Q: The target is a phage tail assembly protein from Rhizobium: MKILVNGEEVELTPSEAAELAASAVVAAPTDYSVPKLTVVQRLTDEEAETVYPAMSAMPAKLRFVWDTASEIRSDSEFFGTLQAFLTGTIGPDRAAEVLQPE

The starting antibody Fv, numbered sequentially along each chain, is: VH: EVQLVQSGAEVKKPGSSVKVSCKASGGSFRNSQISWVRQAPGQGLEWMGGIVPILGMANYAQKFQGRVTITADESTSTAYMELSSLRSEDTAVYYCARSDVLNKDTYFLLDSWGQGTLVTVSS VL: NFMLTQPHSVSESPGKTVTISCTRSSGSIRSNDVYWYQQRPGSAPTTVIYRNDKRPSGVPDRFSGSIDSSSNSASLTISGLKTEDEADYYCQSHDYSLRIFVFGGGTKLTVL

Structure prediction before any mutation:
């Protein structure tokens, strides 16, 4: 199995190929939506105390999108923005857990 | 691969300001965090702050709060760091460094560094 | 607010193993990932370990990283030391509540 790394083809070992295939299955699920209320309910109280004030630092348009959304599609540009925000605020593992499908 | 090219060396007087630029190429600037890290002669690395264009957010180390401003211009893929009220202890090499904020493994990794900009503060 | 403390210097002979510690003053080392950088004189730093124990492509497998929750520390271990490993080494971590990066003070590795 070959992949591109820095513009060059790289041959994967059988073990590396198996790990990548397993990761790709998890990392590339069927597109989904997650309700905004579900995202909020998945935050711990401690996380919410960090996330809520930090959201006020976002540009007004992003805050408006958050305020008006009822669900967040995994294939949307806003999902990527929210993922970056949560990763930087509560860490990568918790961000993934909070944004997972129902 | 992301490449970061910084503006040239500067000599400044105490009390003035300096603005260093960092131009990125070869990747998505919008999906980067651009951090500024300084290193005084013979000293260690010191994170000053960073900007995340996709979030429209800048964050600063407490030591530099009020003296440093970090901005980004997406149209030119260039980040800027401005340090005001310069003192002799601000003499240092100033680096910009990039993280990919859409990858959980690299969000907090400074995976690309500029060449550094020497700022000398002297009378 | 936290600090990362490293020994100022370490030395060891070629072919031997050295370990550089990075101790976190507050908050759990396990709850925040640790990153390690190598810096040679006159050059920008380069990554040798990310997310505690992962090696970028091109970094020799004699470089390894680990976490010890009981001492609240991270370690960079370099086995089979070579003279080319002589450099300054920095650990780095993140503080989510302050949204900042923190570097350790750095360790000068001498290979004698």

A: Every structure and outcome here is a model's prediction, not an experimental result.

Q: What's the binding verdict on the first trial, VH L55->Q?

A: Unfavorable: weaker predicted binding. In CDR-H2, the leucine rests against target T81, A84 and F85. The glutamine variant has no reliable pose, but a polar amide probably suits this largely nonpolar helical patch less well.

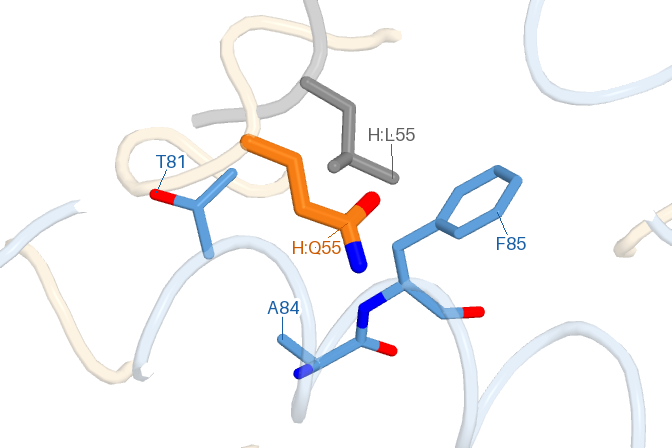
VH L55->Q beside target T81, A84 and F85, with the old side chain gray, the new one orange and target residues blue. Throughout, dashed lines are the polar contacts of just the one model drawn; only those that persist from model to model count as bonds in the text.

Q: Does VH F108->L show enhanced affinity over the parent sequence?

A: No, predicted affinity is greatly diminished. This CDR-H3 phenylalanine lies against target T87 and G88. Glycine leaves the helix surface open to a flat ring, which leucine may be unable to replace, though the variant cannot be placed with confidence.

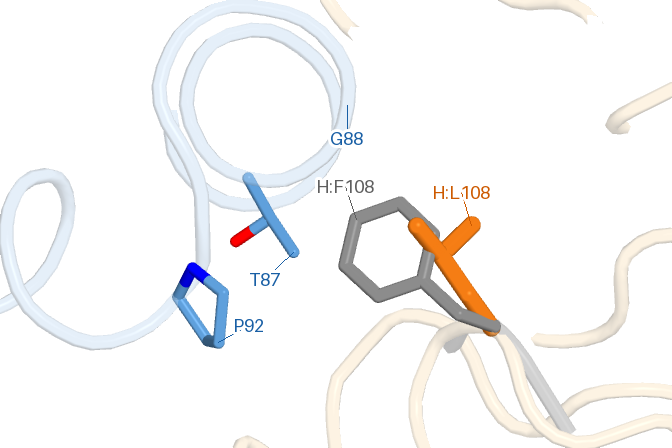
VH F108->L with target T87, G88 and P92.

Q: Does VH Y107->L bind more tightly or more loosely than the parent sequence?

A: Far more loosely, in the model. The CDR-H3 tyrosine covers target A84, T87 and G88 and hydrogen-bonds to the A84 backbone. Leucine has neither ring nor hydroxyl, a plausible cause, although its own contacts are uncertain.

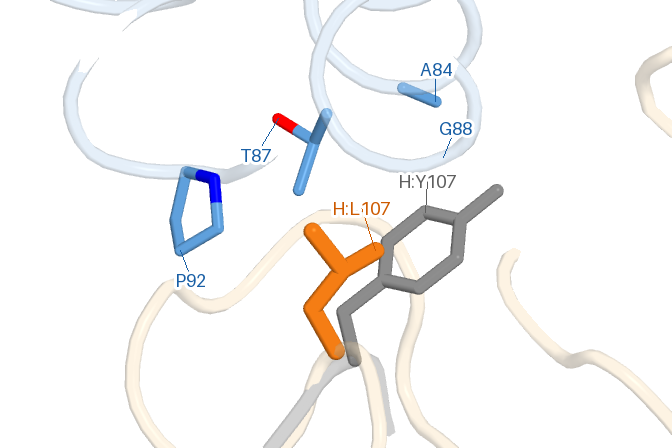
VH Y107->L laid onto the earlier design's pose, with target A84, T87, G88 and P92.

Q: Does the VH L55->I variant bind the target more tightly?

A: No, predicted binding is essentially unchanged. Isoleucine keeps target A84 and F85 and trades T81 for M58. Set beside the glutamine result, this suggests that hydrophobic character matters more here than exact branching. Leucine stays.

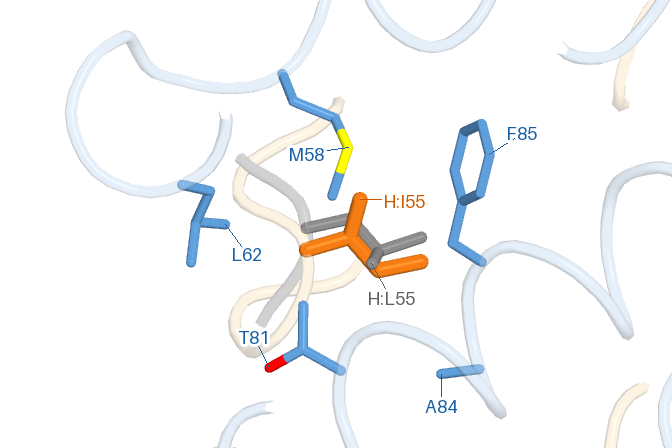
VH L55->I with target M58, L62, T81, A84 and F85.

Q: With VH Q33->N, is binding tightened or loosened?

A: Seemingly neither, by the prediction. Neither amide makes a lasting target contact from this CDR-H1 position, so shortening the side chain probably disturbs little. The starting design remains the parent sequence.

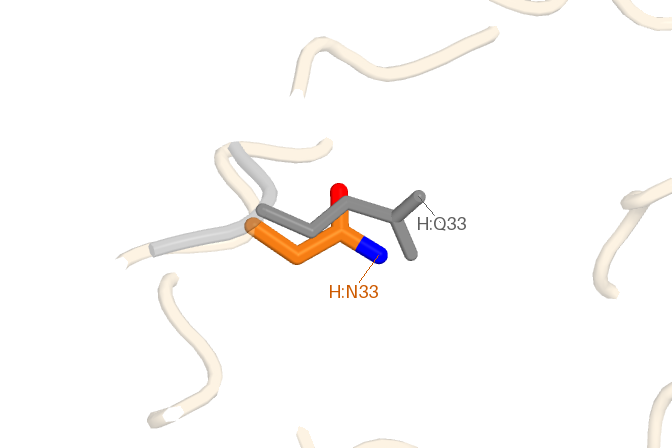
VH Q33->N, with no target residue near enough to draw.

Q: If the parent sequence acquires VH K104->P, which direction does binding move?

A: Sharply upward, the model predicts. The CDR-H3 lysine touches target P92, while proline meets both P92 and Q83. Elsewhere, VH L55 loses contact with target A84, and VH Y107 loses its hydrogen bond to that residue's backbone. Proline restricts backbone motion, so a steadier loop and the added packing may outweigh those losses. The edit is carried forward.

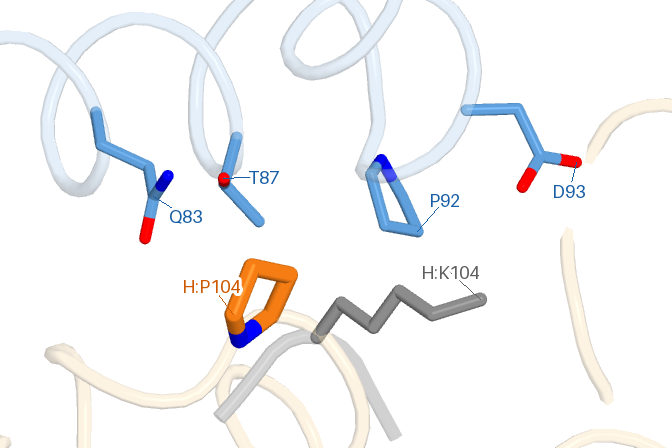
VH K104->P with target Q83, T87, P92 and D93.

Q: What's the verdict on VH I54->L?

A: Favorable: stronger computed binding. Both isomers sit against target T81 from CDR-H2, so the contacts don't explain the gain. Leucine branches farther from the backbone and may simply fit more comfortably. The parent sequence now carries VH K104->P + VH I54->L.

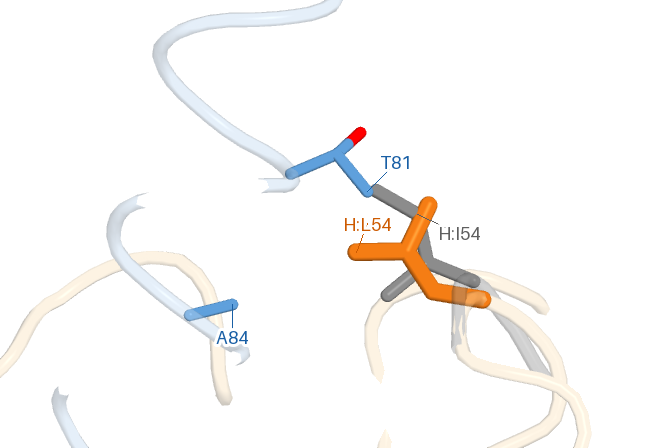
VH I54->L with target T81 and A84.

Q: Does VL Y96->W enhance affinity over that parent sequence?

A: No, modelled affinity is much diminished. The CDR-L3 tyrosine now spans target T89, I90, G91 and P92, where one helix turns into the next. Tryptophan keeps the rest but loses T89. Its bulkier ring may fit the turn poorly, since that one lost contact hardly explains so large a drop.

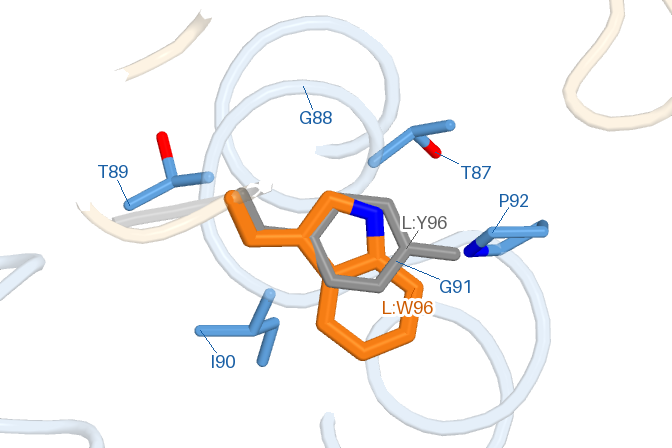
VL Y96->W with target T87 through P92, the old binder laid onto the new pose.

Q: Is binding tighter or looser with VL D33->F?

A: Much looser, as predicted. The CDR-L1 aspartate only grazes target P92. Phenylalanine settles against it, while VH P104 loses its own contact there. The new ring may be displacing a more useful partner.

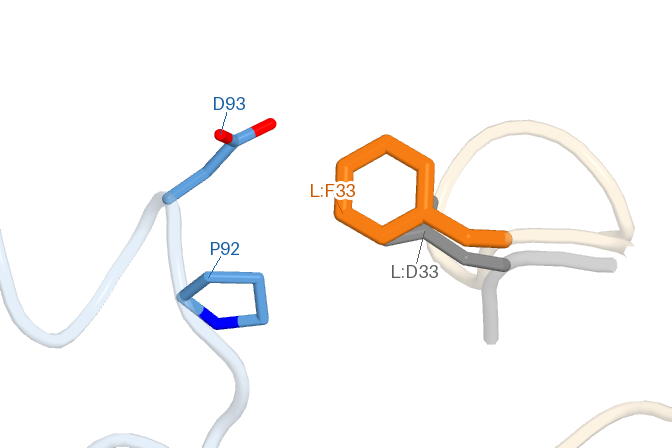
VL D33->F with target P92 and D93.

Q: Does VH V101->M bind more tightly than the parent sequence?

A: No; computed binding is far weaker. The CDR-H3 valine sits against target A84, which methionine scarcely brushes despite its length. A compact, branched side chain probably fills this spot better than a long, flexible one.

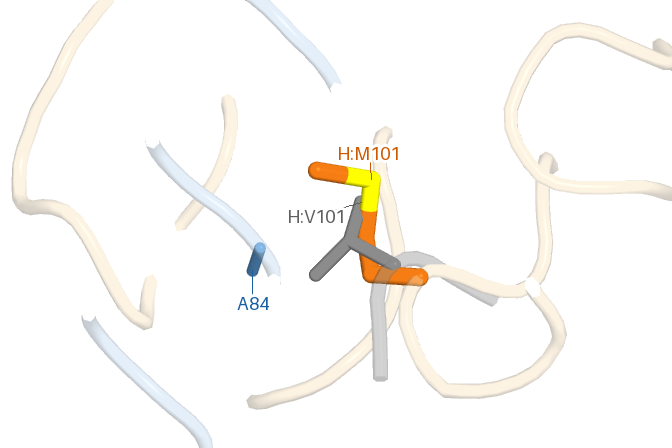
VH V101->M with target A84.

Q: Does VL Y96->T tighten or loosen binding?

A: It loosens it, by the look of the prediction. Threonine touches target G88 and T89 but gives up the tyrosine's reach to I90, G91 and P92. VH L102 gains a contact with target G80, apparently too little to compensate.

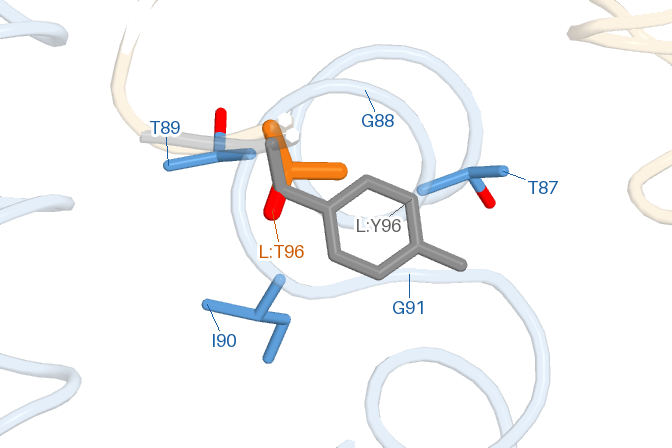
VL Y96->T with target T87 through G91, the old binder laid onto the new pose.

Q: Suppose the current parent sequence acquires VH F108->L. Which way does binding go?

A: Steeply downward in the model, as on the starting design. The ring's packing against target T87 and G88 disappears, and leucine finds no stable contact. VH P104 also loses target Q83. Although VH M57 picks up target A57 and VH Y107 regains its hydrogen bond to the target A84 backbone, these seem poor substitutes for the ring.

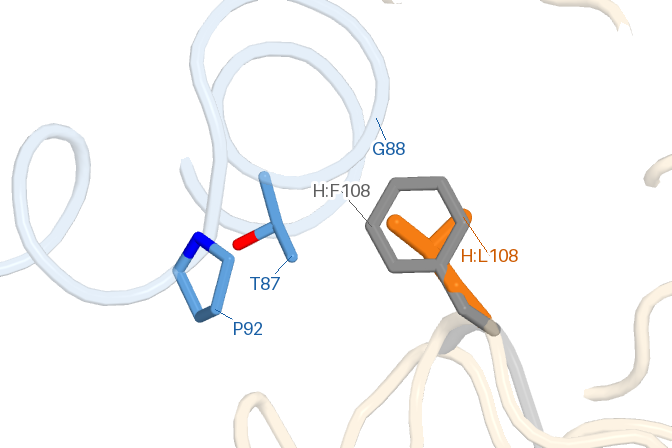
VH F108->L beside target T87, G88 and P92.

Q: What's the binding verdict on VL Y96->N?

A: Unfavorable: binding is expected to weaken. Asparagine holds target T89 and I90 but misses G91 and P92. Like threonine, it appears too small to cover the turn as tyrosine does.

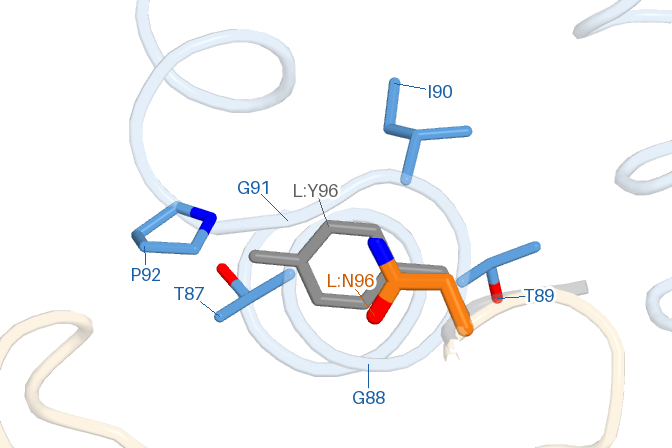
VL Y96->N with target T87 through P92.

Q: Does the VH Y107->Q variant show enhanced affinity?

A: No, predicted affinity falls a long way. Glutamine hydrogen-bonds to the backbone of target A84 and G88, but of the tyrosine's packing partners it keeps only T87. VH F108 loses target T87, while VL Y96 and VL R99 gain contact with target G88, the arginine also through a backbone hydrogen bond. Polar groups must shed water to pair up, which may be why the new bonds cannot repay the lost aromatic packing.

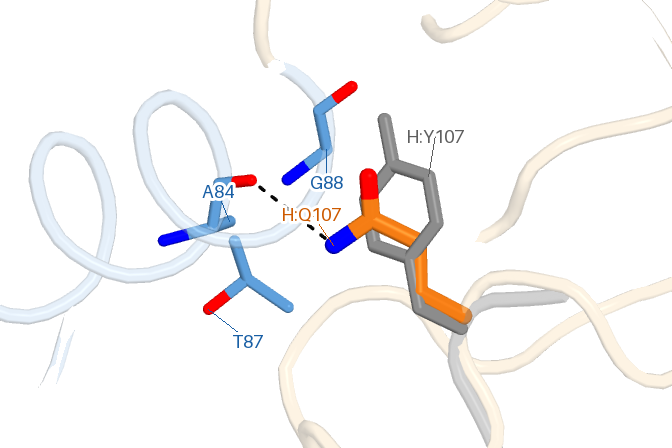
VH Y107->Q with target A84, T87 and G88, the old binder laid onto the new pose.

Q: Does VH V101->I bind the target more tightly?

A: No, modelled binding is about the same. Isoleucine meets target A84 just as valine does. Both branch close to the backbone, unlike methionine, which supports the idea that shape matters here. Valine stays.

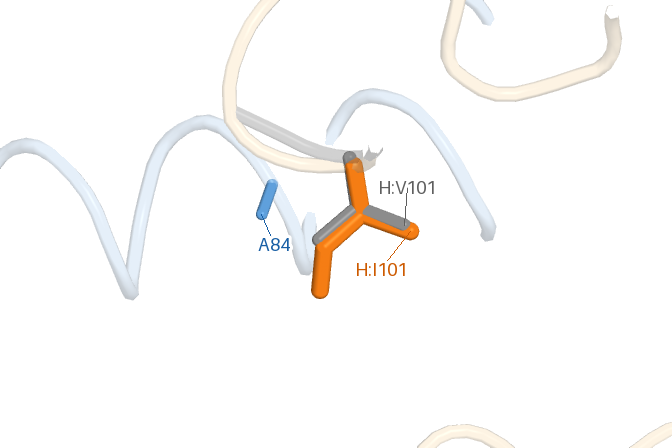
VH V101->I with target A84.

Q: With VL F101->Y, is binding tightened or loosened?

A: Tightened, according to the model. Neither ring is in steady contact with the target from this CDR-L3 position. Elsewhere, VL S97 gains target T50, VL Y96 loses target T89, and VL D33 comes near the similarly charged target D93. These mixed shifts don't clearly explain the gain, though the hydroxyl may influence how the loop sits. The edit joins the parent sequence.

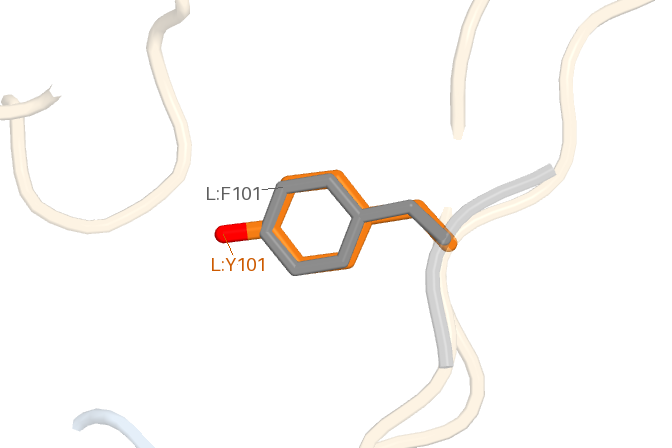
VL F101->Y, with no target residue near enough to draw.

Q: If the parent sequence takes on VH F108->R, where does binding move?

A: Far downward, the model predicts. Phenylalanine lies on target T87 and G88, whereas the arginine variant yields no trustworthy pose. Since hydrophobic leucine also fares badly, losing the ring is a likelier common cause than charge alone.

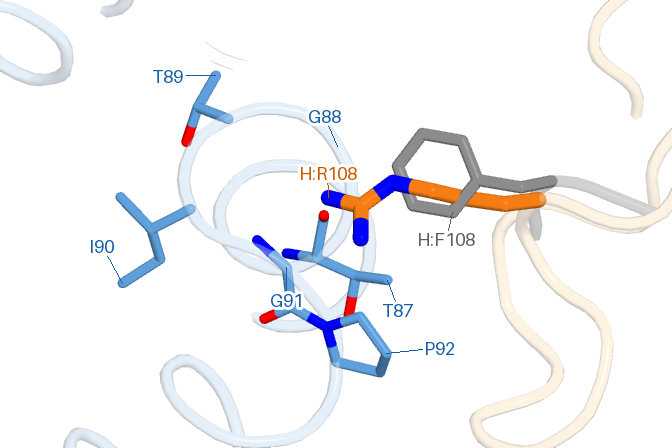
VH F108->R laid onto the earlier design's pose, with target T87 through P92.

Q: What's the verdict on VL D33->R?

A: Unfavorable: weaker predicted binding. Arginine replaces the like-charge pairing at target D93 with a salt bridge and also leans on target P92. However, VL R51 in CDR-L2 loses those very interactions, and VH F108 loses target G88. The new arginine seems to take over an existing role at a cost to its neighbours, so aspartate stays.

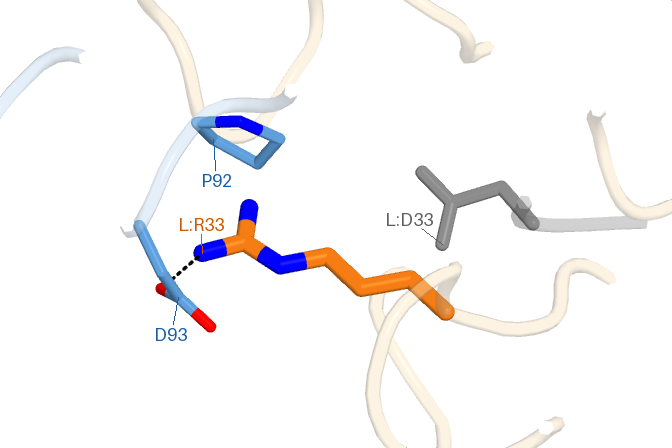
VL D33->R with target P92 and D93.

Q: Which design comes out best overall?

A: The one with VH I54->L + VH K104->P + VL F101->Y, predicted to bind far more strongly than the start and with a confidently modelled interface: VH: EVQLVQSGAEVKKPGSSVKVSCKASGGSFRNSQISWVRQAPGQGLEWMGGIVPLLGMANYAQKFQGRVTITADESTSTAYMELSSLRSEDTAVYYCARSDVLNPDTYFLLDSWGQGTLVTVSS VL: NFMLTQPHSVSESPGKTVTISCTRSSGSIRSNDVYWYQQRPGSAPTTVIYRNDKRPSGVPDRFSGSIDSSSNSASLTISGLKTEDEADYYCQSHDYSLRIYVFGGGTKLTVL

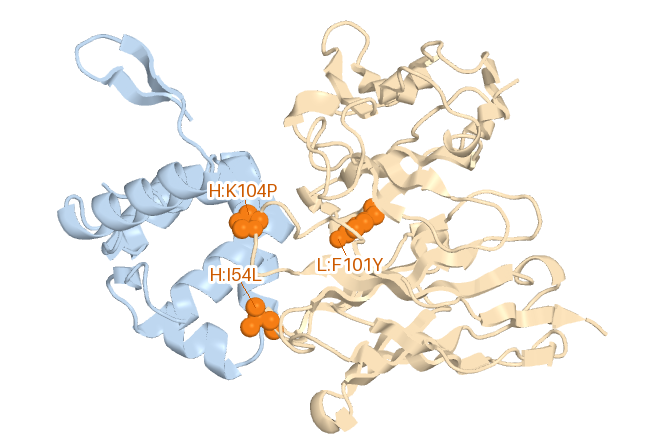
The whole final complex, with the target pale blue, the binder pale orange and the side chains that differ from the start as orange spheres.

Q: What does this target want from a binder?

A: The predictions favor aromatic cover over the target's helix and turn from A84 to P92: VH Y107 and VH F108 across target T87 and G88, and VL Y96 across target I90, G91 and P92. Around that core, they favor leucine at VH 54 against target T81, leucine or isoleucine at VH 55 against target F85, and proline at VH 104 against target Q83 and P92. VH M57 also touches target F85, VL S97 meets target T50, and VL R51 supplies the positive charge for target D93. Valine or isoleucine suits VH 101, and tyrosine is preferred at VL 101, probably for an indirect reason.

They disfavor trading the core rings for aliphatic, polar or charged side chains, enlarging VL Y96 to tryptophan, and placing glutamine at VH 55 or methionine at VH 101. They also argue against large residues at VL 33, where an attractive new contact comes at the expense of those its neighbours already make.